Reading the mutations in a minibinder against ELI_10965

The target was the UPF0262 protein ELI_10965 from Erythrobacter litoralis. Its site was mostly helical, with a hydrophobic patch and a short loop bordered by acidic and basic side chains.

Target sequence: MAQHRISHISLDENTILWRNADIEQERRVAIYDLIEENTFKPVRSNAAGHTGPYRLHLSVQDGRLAMDIRDRDDEELEMLILGLARFRRPIREYFAICDSYYQAIRKATPSEIETIDMARRGVHNHAAELLIERLEGKVETDFPTARRLFTLICVLHIKG

Starting 76-residue minibinder: SEEEEERIFEKYRRQLFNLFMQQDRMSLEELAESLEKVLEDAEKELPPELFAIIRNAANILLAAGRKRYEEDAASQ

Modelled complex:
């Protein structure tokens, strides 16, 4: 009975600072939505006979994403290390969008909200495409899952 | 107090921010229900001037959602 999905996800607490309530709330929603429905099939683990569900731990070190993939008993299955250089701009744009939305609503400039929304969709779509590309041959996933994982990658880039 | 009003305003701004960021994962009906709930709660806690800001932003989010729904249907 294959369950190629993430059933639990954790973020490295050492790289997360809870100074921005917007980002903290976004983190909680992204994790909830991701766990509720996702597609995540690690290629090597599946070839070795593992059928999920998977536990995933995410961390960032030296500009690289570490995806520690484990089975339901928390036994390590594989570790994927992905360079994040191509994500620098999407991550910066994500945080710029958060700031722009805050400014627009506080200044009661509703026309700017529509513009910011178009930018938000563009950033998330582009980042999801990049993530799927970076995971090609390593993890089989879908676009909605990749979009939610991008949000968690952004959360890992919050520094004190 | 002004500090308390600002804290309450930030609470509802964050709820709108959350809906803003996750709206593509929602049907138009789900978005409308969520925004209506925000407005019902906000009206009870915010002075009229601050509530009007939240209401205007929520209406814009809903209007944008309708446009996307209509555009997606037209491209089918």

Binder helix 1 lay across target Y101, Y102 and I105 and reached D33 and R120, while helix 3 met the region from I105 to R121. All structures and binding outcomes here came from computation, with nothing measured. Each candidate was compared with its parent, the best design up to that point, and every mutation was in the binder.

The first candidate was R13K/Q22R, on helix 1. R13 had paired with target D22 and leaned on Y102 and I105, while Q22 touched target V29. Predicted binding was stronger, and this became the parent. K13 kept the packing but lost the salt bridge, and R22 added a bridge to target D33. That new pairing plausibly helped, though neither mutation was tested alone.

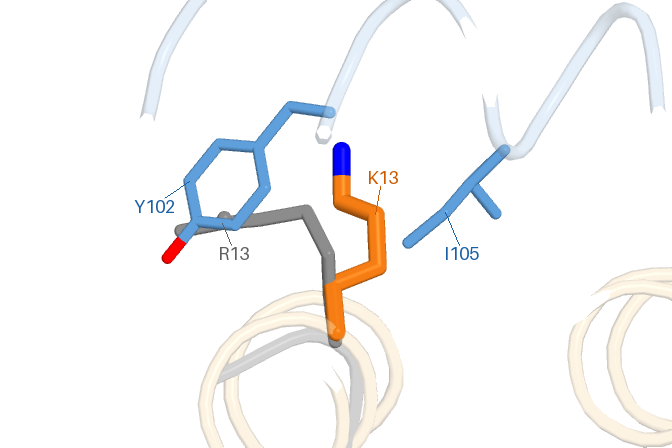
R13K beside target Y102 and I105, with the old side chain gray, the new one orange and target residues blue. Dashes in these pictures mark polar contacts in a single prediction; only those that persist from model to model count as bonds in the text.

Q23Y/I60L changed a glutamine that hydrogen-bonded to target D117 and touched R120, plus a helix 3 isoleucine against target A108, P110 and I113. Predicted binding was about the same, so the parent stayed. Y23 hydrogen-bonded to target D117 and R121, and L60 retained target A108 and P110, apparently preserving both roles.

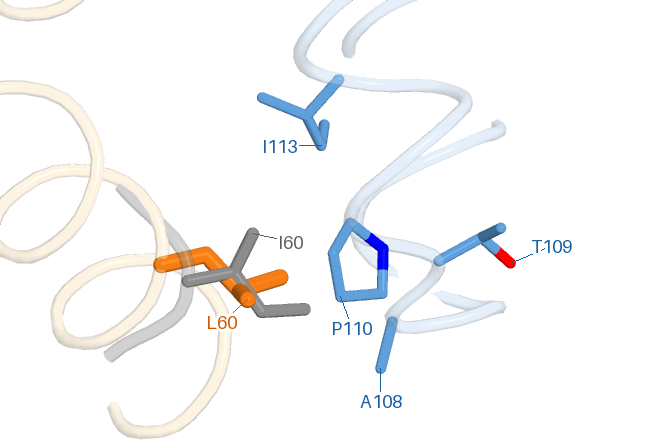
I60L with target A108, T109, P110 and I113.

Q23R/R25Y replaced that glutamine and an arginine that bridged to target D33 and E36 while lying close to R148. It was predicted to bind far worse, with no reliable placement on the target. A positive charge at binder position 23 may have been repelled by target R120 and R121.

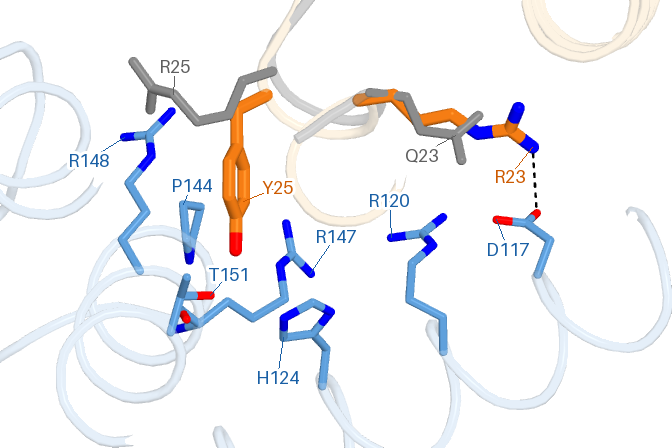
Q23R/R25Y with target D117, R120, R147 and R148.

R22V/D24R altered two salt-bridging residues, R22 opposite target D33 and D24 opposite target R120. The predicted loss was large. No trustworthy pose emerged, but removing one charge pair and making the other repulsive was a likely cause.

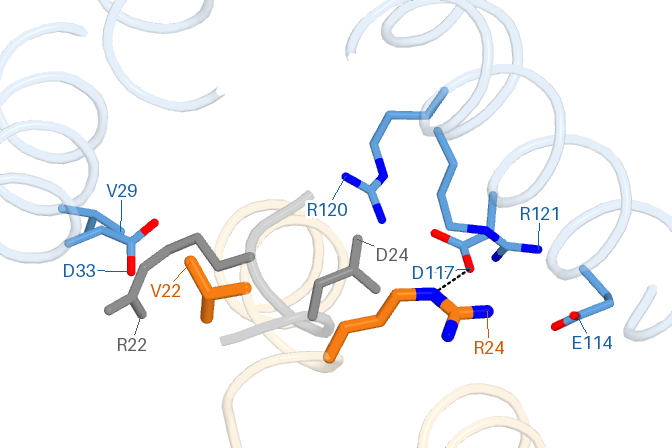
R22V/D24R with target V29, D33, D117 and R120.

In E10Q/R22N/A73D, E10 had only grazed target Y102, R22 held target D33, and A73 had no stable partner. This was computed to be highly unfavorable, leaving the binding geometry uncertain. Losing the bridge may have contributed, although the starting design had docked without arginine there.

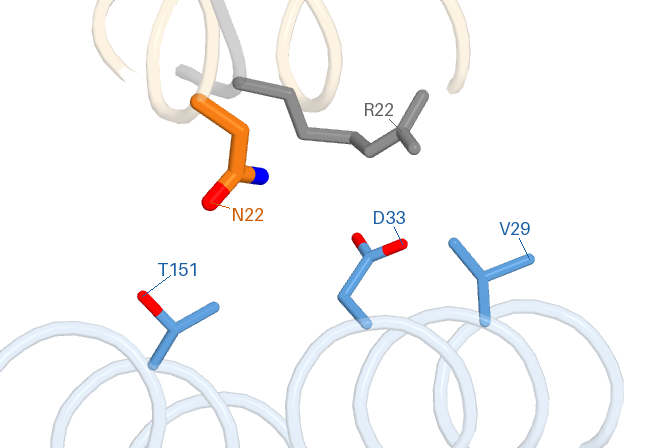
R22N with target V29, D33 and T151.

N18R/Q23R put arginines where N18 touched target E26 and Q23 bonded to target D117. Predicted binding was much weaker, and the new contacts could not be assigned. The recurrence of Q23R cast suspicion on it without clearing N18R.

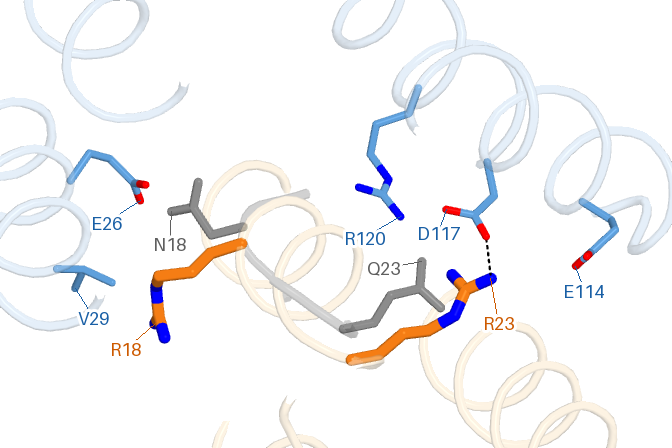
N18R/Q23R with target E26, V29, D117 and R120.

F20E/R68K replaced a ring nestled against target Y101, I116, D117 and R120, along with a helix 3 arginine near target R121. The result was a slight predicted loss. The binder shifted, with E20 bridging to target R147 and hydrogen-bonding to H124, while K68 made no lasting contact. The new polar interactions may have partly offset the missing aromatic packing.

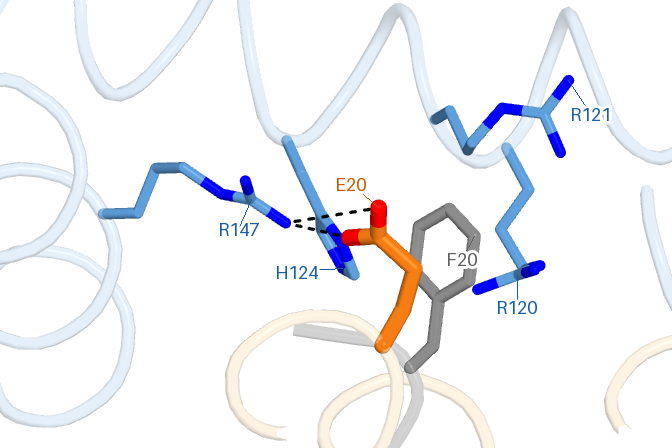
F20E with target R120, R121, H124 and R147.

F20E/N56T removed the same ring and changed a helix 3 asparagine that brushed target A108. It was predicted to destabilize the complex greatly, and no dependable pose was found. The contacts did not explain the gap between the two F20E candidates, but any compensation by glutamate seemed fragile.

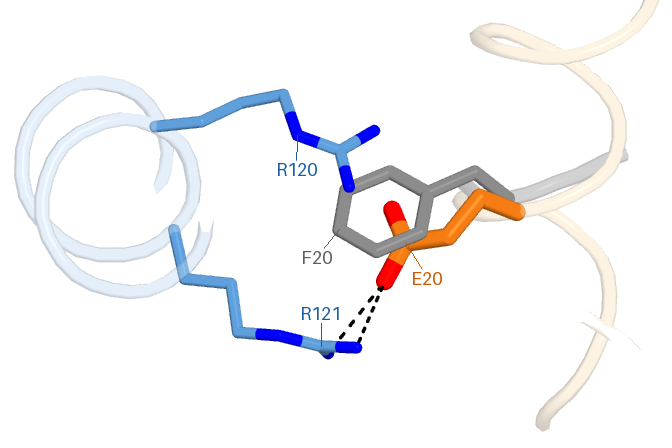
F20E with target R120 and R121.

R22W/Q23K/A57Y changed the partners of target D33, D117 and I105, respectively. This candidate was predicted to bind much worse. With its placement unresolved, the lost bridge, the positive charge at 23 and crowding by tyrosine at 57 all remained possible causes.

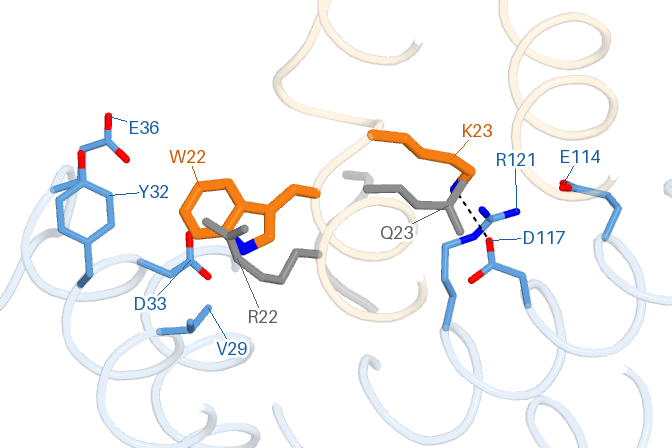
R22W/Q23K with target V29, D33, D117 and R121.

I60L/Y69D revisited the isoleucine on the target loop and changed a helix 3 tyrosine with no regular partner. Predicted binding was essentially unchanged, and the parent was retained. L60 covered target A108, T109, P110 and I113, suggesting that either isomer suited this surface.

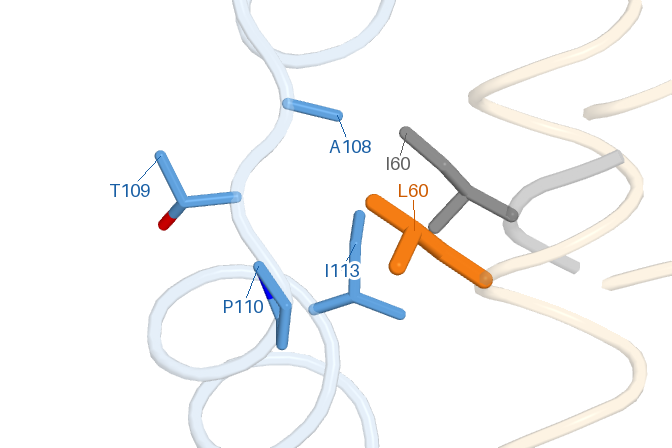
I60L against target A108, T109, P110 and I113.

E10D/R25F/I60L combined that loop substitution with changes to the glutamate skimming target Y102 and the arginine between target D33, E36 and R148. It gave a predicted gain, and all three mutations were carried forward. F25 rested against target A30, D33, R148 and T151, while D10 still hardly reached target Y102. Since I60L had appeared in two neutral candidates, F25 was the likeliest contributor, perhaps because packing and relief of repulsion from R148 outweighed the lost bridges. By extension, the similar R25Y may not have driven the earlier loss.

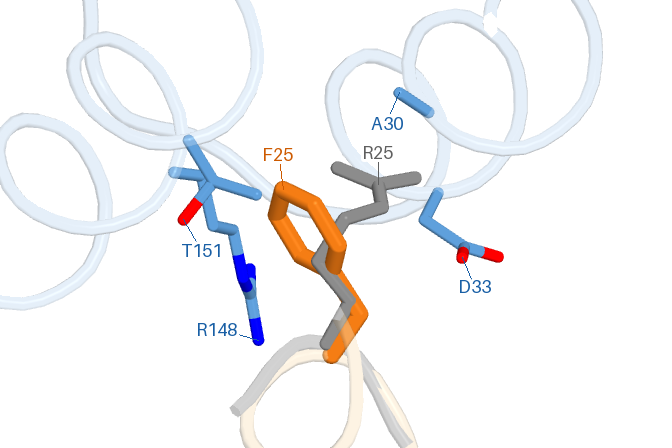
R25F with target A30, D33, R148 and T151.

F17V/A64V shrank a helix 1 residue touching target C98, D99 and Y102 and enlarged a helix 3 residue touching target D117. Predicted binding was far stronger, making this the new parent. V17 fitted against target C98, Y101 and Y102, V64 added target I113, and binder D10 and K13 gained hydrogen bonds to target Y102. Redistributing bulk may have let both helices settle better, though the two effects were not separated.

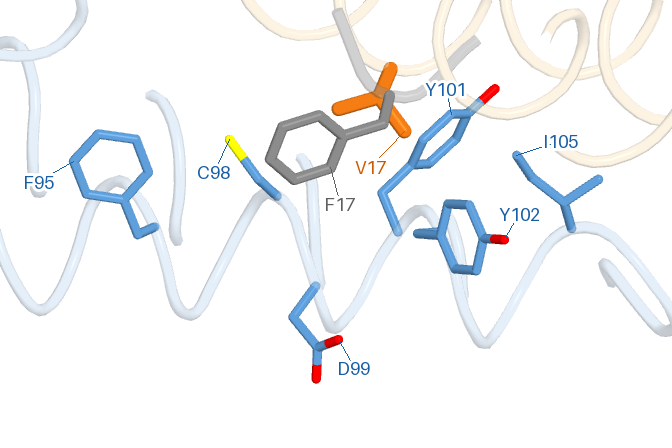
F17V with target C98, D99, Y101 and Y102.

E70A/D72N removed two acids late in helix 3, where E70 had no persistent contact and D72 paired with target R121. The change was computed to be about neutral and was not kept. Neither new residue engaged the target, so that peripheral bridge looked dispensable.

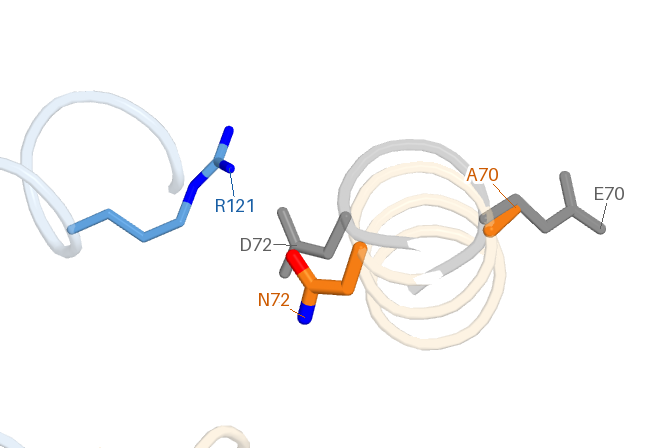
E70A/D72N with target R121.

E43K/L60I/R68Q changed a helix 2 residue outside the interface, the leucine on the target loop, and an arginine bridging to target D117 near R120 and R121. Predicted binding hardly moved, and the parent stood. I60 added target I113, and Q68 hydrogen-bonded to target R121. Reduced repulsion may have balanced the lost bridge.

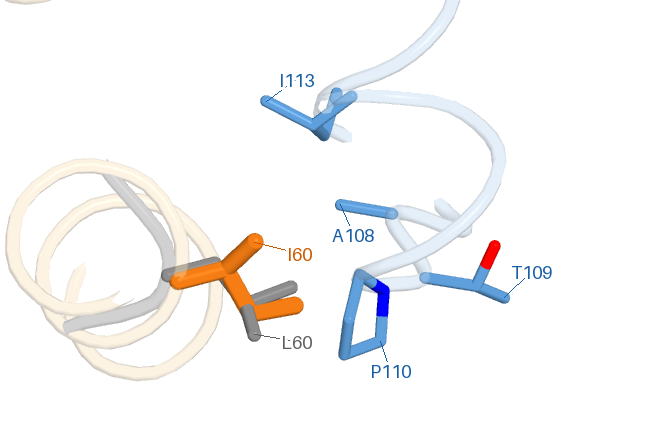
L60I with target A108, T109, P110 and I113.

Q23Y/L60I/D72N altered the partners of target D117, the loop and R121. It was predicted to bind about as well as the parent, which remained in place. I60 again reached target I113, N72 lost the bridge, and Y23 hydrogen-bonded to target D117 and R120. Tolerance of tyrosine suggested that charge mattered more than size at position 23.

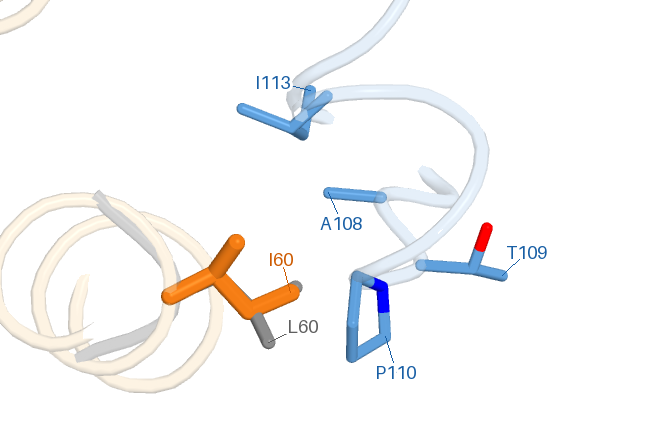
L60I beside target A108, T109, P110 and I113.

In N18H/R66K/R68Y, N18 had lightly touched target E26 and V29, R66 had no consistent partner, and R68 paired with target D117. There was no clear predicted change, and the mutations were dropped. H18 met target V29 and Y68 lay against target R121, again implying that the bridge from position 68 was replaceable.

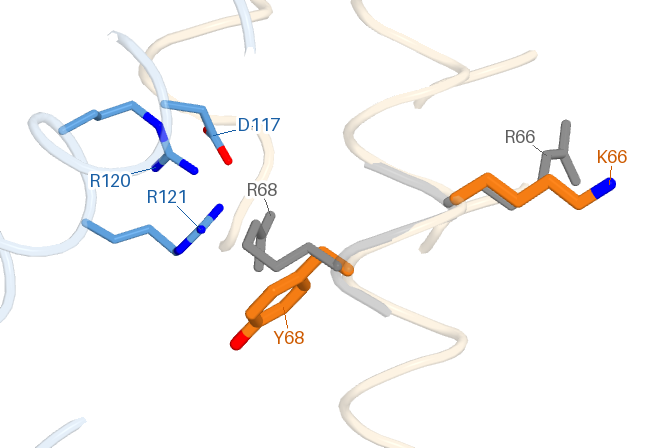
R66K/R68Y with target D117, R120 and R121.

The best design overall carried E10D/R13K/F17V/Q22R/R25F/I60L/A64V. It had a confidently modelled interface and was predicted to bind far better than the start.

Final sequence: SEEEEERIFDKYKRQLVNLFMRQDFMSLEELAESLEKVLEDAEKELPPELFAIIRNAANLLLAVGRKRYEEDAASQ

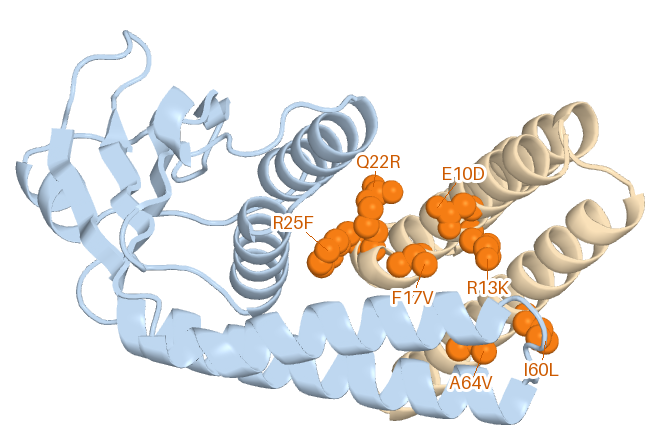
The final complex, with the target pale blue, the binder pale orange and side chains that differ from the start as orange spheres.

The predictions favored a hydrophobic center on binder helix 1, with compact V17, aromatic F20 and the never-varied M21 covering target Y94, C98, Y101 and I116. Beside it, they favored positive R22 facing target D33, a neutral hydrogen bonder at 23 facing target D117, acidic D24 facing target R120 and R147, and aromatic F25 against target R148 and T151. Binder D10 and K13 supplied hydrogen bonds to target Y102. On helix 3, the preferred pattern was small A57, leucine or isoleucine at 60 and valine at 64, with latitude at 68 and 72. Although mutations were always tested in combination, the predictions argued against a positive charge at binder position 23 or 24, replacing R22, and trading the F20 ring for an acid.